# Substitutions in a nanobody directed at the phosphatase TM_1254

An arginine, one residue from the end of the chain, marks the edge of the modelled binding site on the phosphorylated carbohydrates phosphatase TM_1254 from Oscillospiraceae. All structures and outcomes here come from computational prediction, with no laboratory measurement.

Target sequence: MTKGSELKLAMFDLDGTLFDTNKANYLSYKEACNGFCDVSEDFFYEHCMGKNYKTFLPLLGVEDKENIELIHKRKSDNYKSFFSFIRPNFSLLKIAELFKTNGLKIAIITTASRSNTSTLLKFFDYDDFFDLVVTQEMTDKTKPFPDGYLYAMKYFHCTPDESIIFEDSDVGLQAALKTQTAVYKIVRF

Starting nanobody (VHH): EVQLVESGGGVVQPGGSLRLSCAASGFTLSDYYMYWYRQAAGIERELIAAIDYNGRKLYVDSVKGRFTISRDNSENTMYLQMNSLRAEDTGLYYCARGRIIQLPDYKLIFPPDSWGQGTLVTVSS

Folding the sequences together gives this model.
Amino acid sequence: MTKGSELKLAMFDLDGTLFDTNKANYLSYKEACNGFCDVSEDFFYEHCMGKNYKTFLPLLGVEDKENIELIHKRKSDNYKSFFSFIRPNFSLLKIAELFKTNGLKIAIITTASRSNTSTLLKFFDYDDFFDLVVTQEMTDKTKPFPDGYLYAMKYFHCTPDESIIFEDSDVGLQAALKTQTAVYKIVRF
Amino acid sequence: EVQLVESGGGVVQPGGSLRLSCAASGFTLSDYYMYWYRQAAGIERELIAAIDYNGRKLYVDSVKGRFTISRDNSENTMYLQMNSLRAEDTGLYYCARGRIIQLPDYKLIFPPDSWGQGTLVTVSS
């Protein structure tokens, strides 16, 4: 609303925003959870998507730290085999390309691991495209805490007035709103 | 002038209930994205609930199932019904408003542009 602030930074959620990874994430975790818990697709989408695995696996009854890490490793090892289920948000990716061409910094802020994010971006030929990729390992607190978005703003020396956040989930929206930054919420693509 | 006035705070035992009110003046409450925030001592304000112009509600995990946001358009007033209160719910509760633009595939949600003065909720045994 206020005139005079030039947009300098666009920050994007990964899962559900730049790529529809819902099915791939569900299937990979369902397989990884064999022998530990059963998870329905509806429960996964309602309660698990957008959250860090250390947060949602206890909700499924997996409380042992070694089992939590084992399940995450299994998921990571097999994630690529489900990439045929992933659909890019082509319209938003083209907008990100336009932003970059016009001198904006573009960043990904995700609750996903570095390895899963890197593998996905490489598969879709976006491995060198973003100016910063903030993964779960880079902050102490993940969404719904604002730490990742604040990290990116600090990295680029940008204020909330100079920034915009693209998100799809309620968890991500909570994180984004804590930064006092305008949020472009993706409903569908 | 835009004003937001919270009321209904007080002291309550754990497990108890309170209902907060946010009376709005100078604008039509149902045209905006309306928020409840809370602030515990030594902590930044945190979002706890929001309601859009269509009545769609958002809750953070720590209050989901216990708190209910609602509004009465005829009274231009928003409410927060707080049940099963816990010690960690103690804090200063603010209502706030922000702009929202809804399109078929997108929502553009702006941060709060106006805040109330806050109403204190204390949960203690």

Numbering is sequential along each chain, not by an antibody scheme, so every number above 125 denotes a target residue. The binder's CDR3 pairs its backbone with the target's V183–I186 strand and reaches R188, while CDR1, CDR2 and framework L47 face the helix bearing D170, L173 and L177. Each design is made from, and compared with, the best so far, called the reference.

## Design 1: I109→T

Binder I109, in CDR3, rests against target L173 and K185 and shares a backbone hydrogen bond with V183. Given I109→T, the design is expected to fall far short of the reference in binding. No reliable pose emerges; threonine is probably too small and polar for this surface.

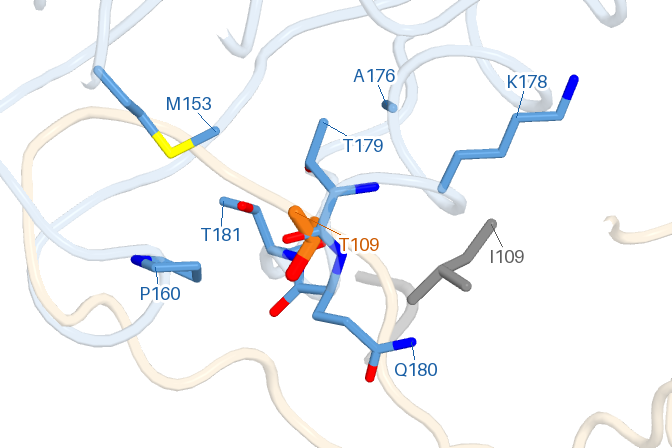
I109→T laid onto the reference pose (old side chain gray, new orange), with target residues including T179, Q180 and T181 in blue. Only one of the repeated predictions is pictured each time, with dashes for its possible hydrogen bonds; the description keeps to bonds found in a majority of the models.

## Design 2: L58→W/I109→L

Binder L58, in CDR2, lies against D170 and L173, and I109 also meets L173. In this mutant, predicted binding is greatly diminished. The binder cannot be placed with confidence. Tryptophan's bulk or leucine's different branching could disturb the fit around L173.

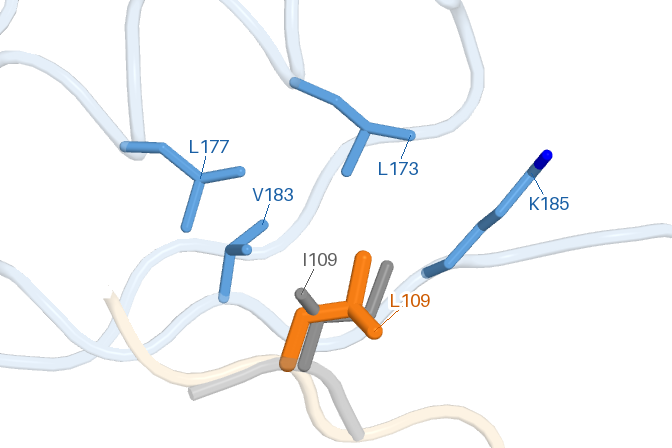
I109→L with target L173, L177, V183 and K185.

## Design 3: Y106→G/K107→E

In CDR3, Y106 contacts target Y184 and I186, and K107 pairs its backbone with K185. The computed effect of replacing both is a far looser hold. No dependable pose remains. Glycine removes a ring and frees the backbone, a plausible cost, though the charge reversal is not separated from it.

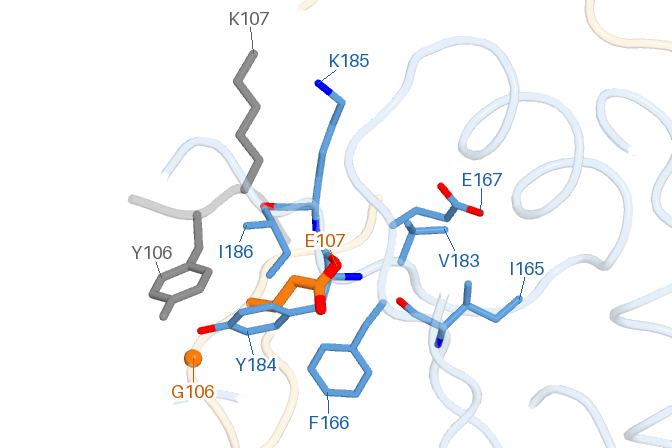
Y106→G/K107→E laid onto the reference pose, with target Y184, K185 and I186.

## Design 4: R56→Y

Binder R56, in CDR2, holds its positive charge near that of target K185. With R56→Y, predicted binding goes up, and this design becomes the reference. Y56 lies against D170 and hydrogen-bonds to it, while binder P104 loses a backbone hydrogen bond to R188. The gain likely comes from exchanging repulsion for a favorable polar contact.

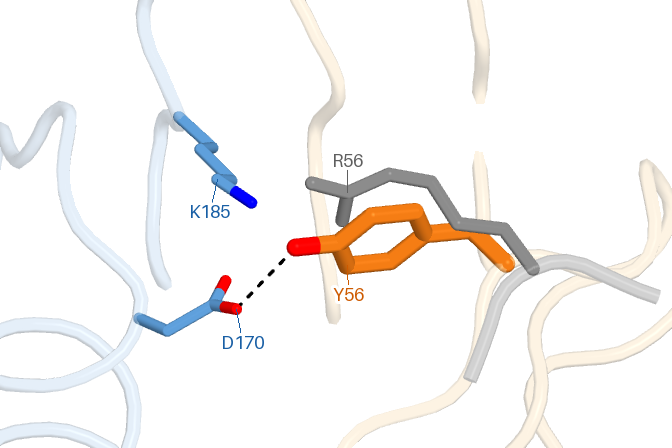
R56→Y with target D170 and K185.

## Design 5: Y56→F/L103→G

Binder Y56 bonds to D170, whereas L103, in CDR3, has no steady partner on the target. As long as both substitutions are included, the binder is predicted to underperform the reference by far. F56 only grazes D170 and K185, and G103 makes no lasting contact. The missing hydroxyl may be responsible, as may a more flexible CDR3.

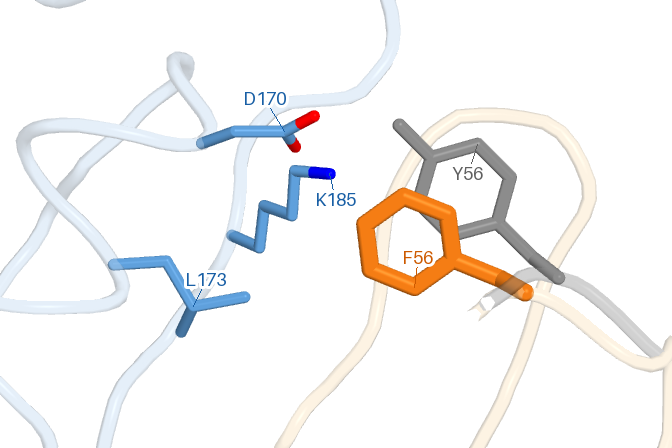
Y56→F with target D170, L173 and K185.

## Design 6: L108→Y

Binder L108, in CDR3, sits against target Y184. Given L108→Y, binding is expected to fall well below that of the reference. The pose becomes uncertain, perhaps because a long, rigid ring cannot fit where leucine does.

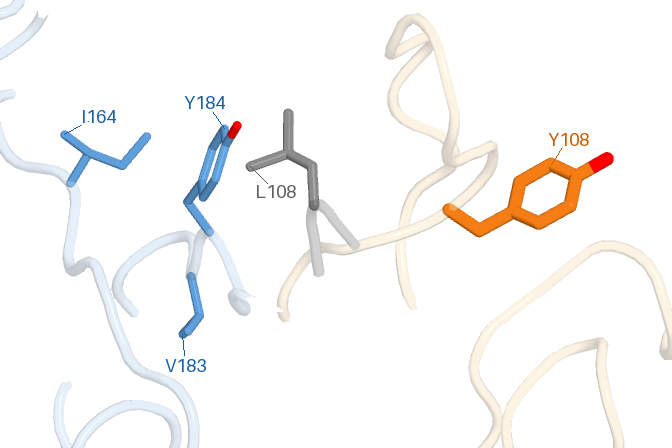
L108→Y laid onto the reference pose, with target I164, V183 and Y184.

## Design 7: Y56→F/F110→Y

This pair removes the hydroxyl from binder Y56, beside D170, and adds one to CDR3's F110, which contacts A182. The mutant's modelled binding is sharply diminished, and no trustworthy pose results. Both designs containing F56 fare poorly, which suggests that the bond to D170 matters, but neither isolates it.

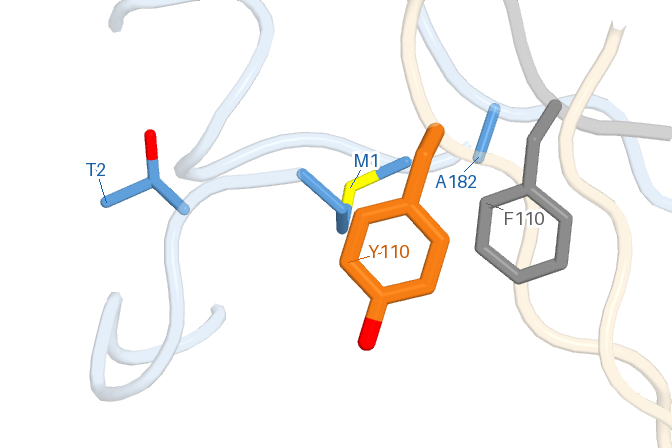
F110→Y laid onto the reference pose, with target M1, T2 and A182.

## Design 8: L58→Q/P112→Q

Binder L58 covers D170, L173 and Q174 in the reference, and CDR3's P112 just brushes Q180. The predicted effect of glutamine at both positions is a much looser hold. The complex has no settled arrangement; lost hydrophobic cover on the helix or lost proline rigidity could explain this.

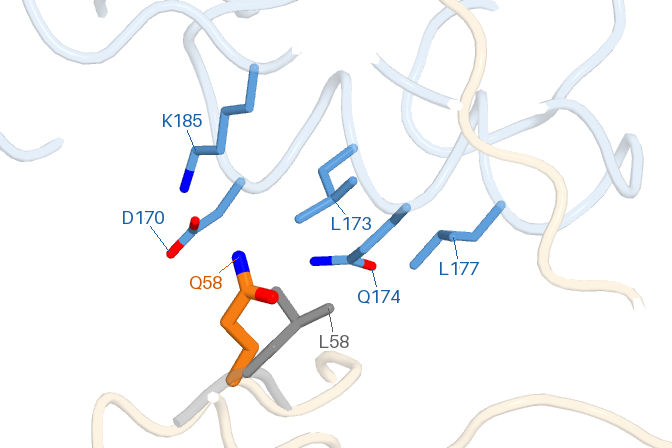
L58→Q laid onto the reference pose, with target D170, L173 and Q174.

## Design 9: D105→N/I109→T

In CDR3, D105 forms a salt bridge with R188 and backbone bonds with V187 and R188, while I109 meets L173 and K185. With both replaced, computed binding goes down steeply, leaving no credible pose. Since I109→T alone incurs a large loss, the cost of neutralizing D105 cannot be read here.

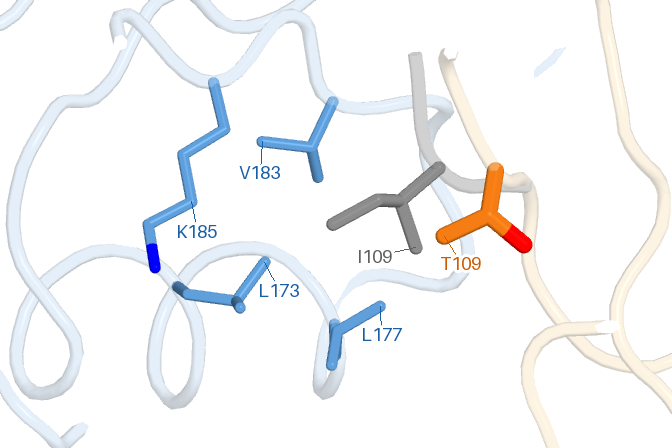
I109→T laid onto the reference pose, with target L173, L177, V183 and K185.

## Design 10: Y35→Q/L108→G

Binder Y35, in CDR1, leans on L177, and L108 on Y184. With this pair included, the binder is predicted to trail the reference badly. Its placement is unresolved. Each substitution removes nonpolar surface, one opposite the helix and one opposite the strand, and either might suffice.

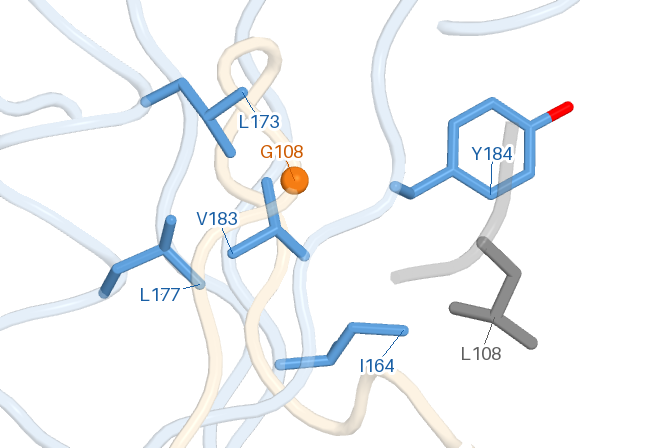
L108→G laid onto the reference pose, with target I164, V183 and Y184.

## Design 11: Y53→P/K107→L

Binder Y53, in CDR2, has no steady target contact; K107 pairs with the K185 backbone and touches V187. Given both substitutions, the design is expected to surpass the reference in binding, and it is carried forward. L107 keeps the same contacts, P53 gains none, and binder Y106 picks up contact with I186. Leucine may suit V187 better and remove a positive charge near K185, or proline may stiffen CDR2; neither can be credited alone.

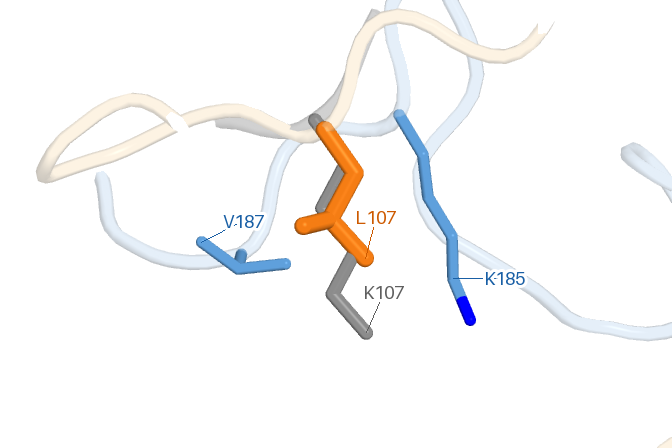
K107→L with target K185 and V187.

## Design 12: I109→E

Binder I109 still lies against L173 and K185. In the glutamate mutant, predicted binding is severely diminished, with no convincing pose. Despite the nearby lysine, this position appears to need a nonpolar group, presumably because it meets the hydrocarbon stem of K185.

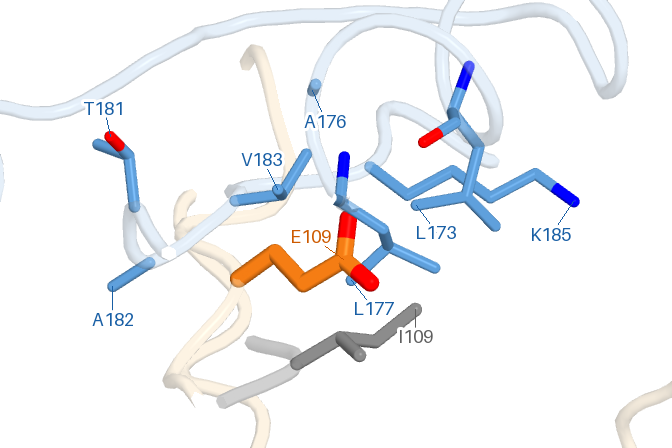
I109→E laid onto the reference pose, with target L173, L177, V183 and K185.

## Design 13: Y59→F/L108→I

Binder Y59, in CDR2, makes a backbone hydrogen bond to Q174, and L108 contacts Y184. The computed effect of this pair is a tighter hold, making it the new reference. F59 and I108 retain those interactions, while binder L107 loses touch with V187. The contacts do not explain the gain.

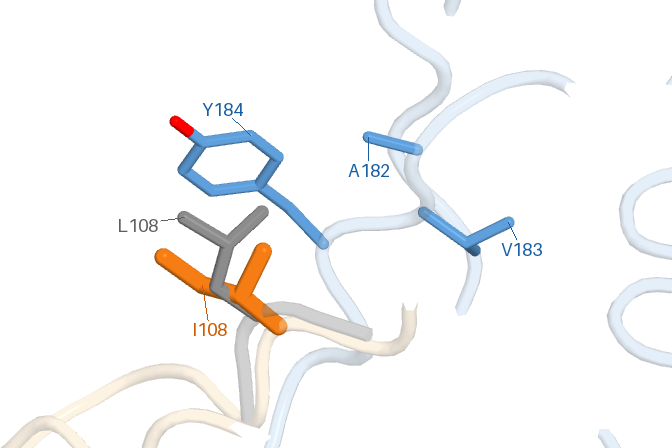
L108→I with target A182, V183 and Y184.

## Design 14: P104→F/L107→R

In CDR3, P104 skims V187 and R188, and L107 pairs with the K185 backbone. With both replaced, predicted binding goes down. Yet F104 adds packing and a backbone hydrogen bond to R188, and R107 keeps the pairing and reaches V187. Contacts alone do not account for the loss; positive charge near K185 or the loss of proline's rigidity might.

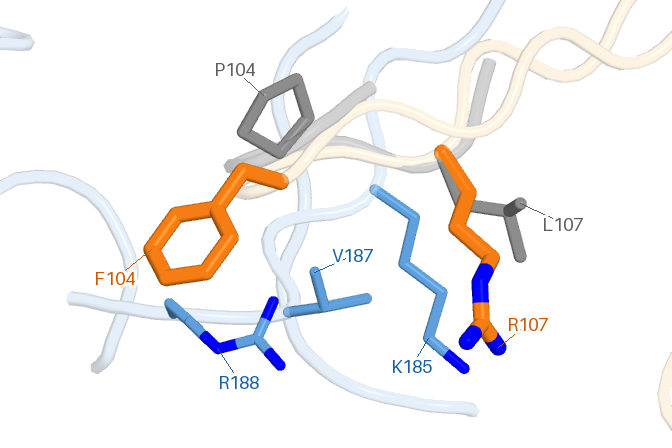
P104→F/L107→R with target K185, V187 and R188.

## Design 15: D105→Q/I109→Y

Binder D105 engages V187 and R188, and I109 meets L173, V183 and K185. As long as it carries these substitutions, the binder is expected to underperform the reference. Q105 keeps the backbone bond to V187 but loses every R188 interaction, whereas Y109 preserves isoleucine's contacts. The lost salt bridge is a likely cause, although tyrosine may contribute.

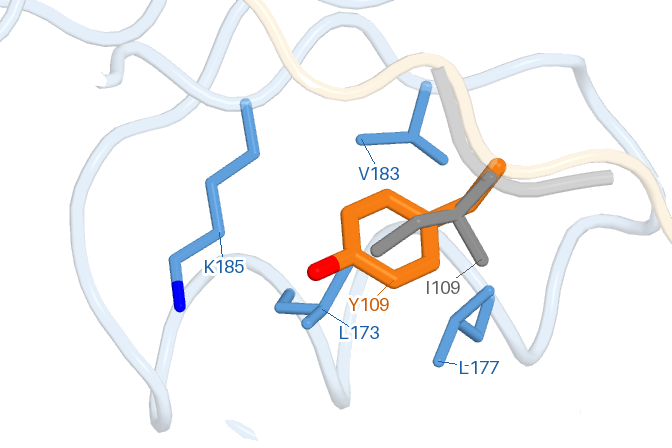
I109→Y with target L173, L177, V183 and K185.

## Design 16: Y106→L/I109→L

Binder Y106 now spans F166, Y184 and I186, and I109 bridges L173 and K185. Given leucine at both positions, binding is expected to fall far short of the reference. L106 misses F166 and L109 misses K185, although binder L107 gains packing with K185 and V187, and P111 with T181. Shape, as well as hydrophobicity, seems to matter at one or both positions.

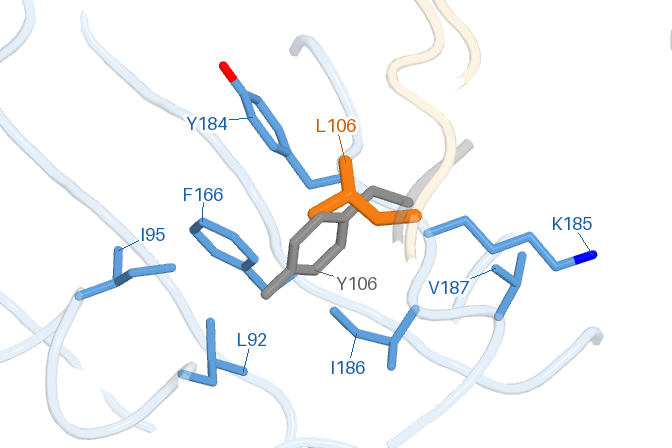
Y106→L with target residues including F166, Y184 and I186.

## Design 17: L103→Y/L107→E

Binder L103 scarcely reaches V187, and L107 pairs with K185. In this mutant, predicted binding is roughly preserved, and the reference stands. Y103 has no steady contact, while E107 keeps the pairing and touches V187. Binder P104 gains a backbone bond to R188, but Y106 loses F166 and I186, and I108 loses Y184. A favorable charge near K185 may offset the lost packing.

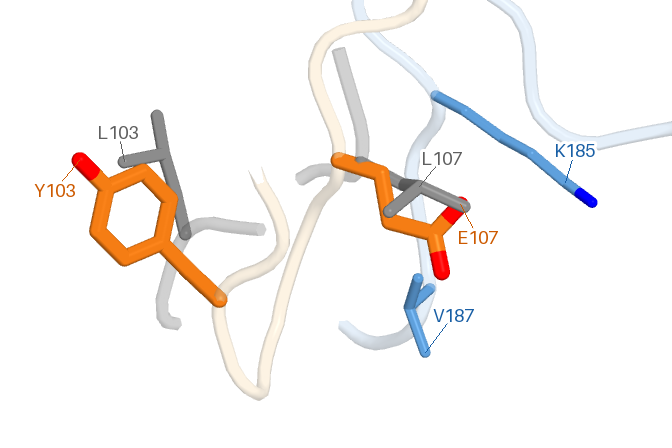
L103→Y/L107→E with target K185 and V187.

## The final design and what the target favors

The best overall is design 13, which carries Y53→P/R56→Y/Y59→F/K107→L/L108→I and is predicted to bind far better than the starting nanobody.

Final sequence: EVQLVESGGGVVQPGGSLRLSCAASGFTLSDYYMYWYRQAAGIERELIAAIDPNGYKLFVDSVKGRFTISRDNSENTMYLQMNSLRAEDTGLYYCARGRIIQLPDYLIIFPPDSWGQGTLVTVSS

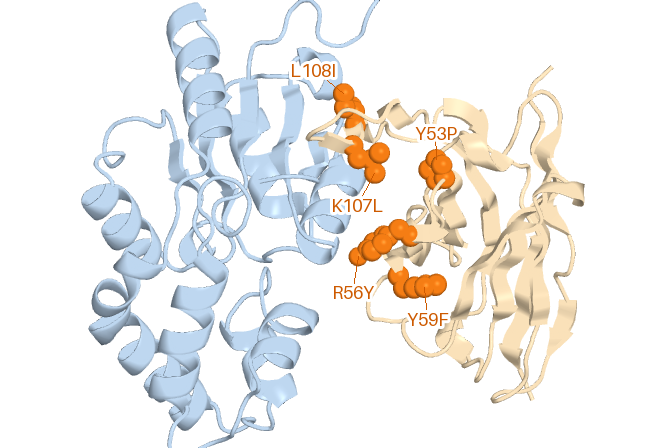
The final complex, with the target pale blue, the binder pale orange and side chains that differ from the start as orange spheres.

The predictions favor a CDR3 that pairs its backbone with target V183, K185, V187 and R188 and presents closely fitting side chains. These are aspartate at 105 for R188, tyrosine at 106 across F166, Y184 and I186, isoleucine or leucine at 108 against Y184, and isoleucine at 109 against L173 and K185. Position 107 appears more tolerant, with leucine and glutamate both occurring in well-ranked designs.

Along the target helix, the predictions favor binder Y56 hydrogen-bonded to D170, L58 over L173, and Y35 against L177 alongside the unvaried L47. They disfavor arginine at 56, tyrosine at 108, and threonine or glutamate at 109, each tested alone. The evidence for keeping binder Y35, L58, D105 and Y106, and for avoiding glycine in CDR3 or positive charge at 107, comes from paired substitutions and is less certain.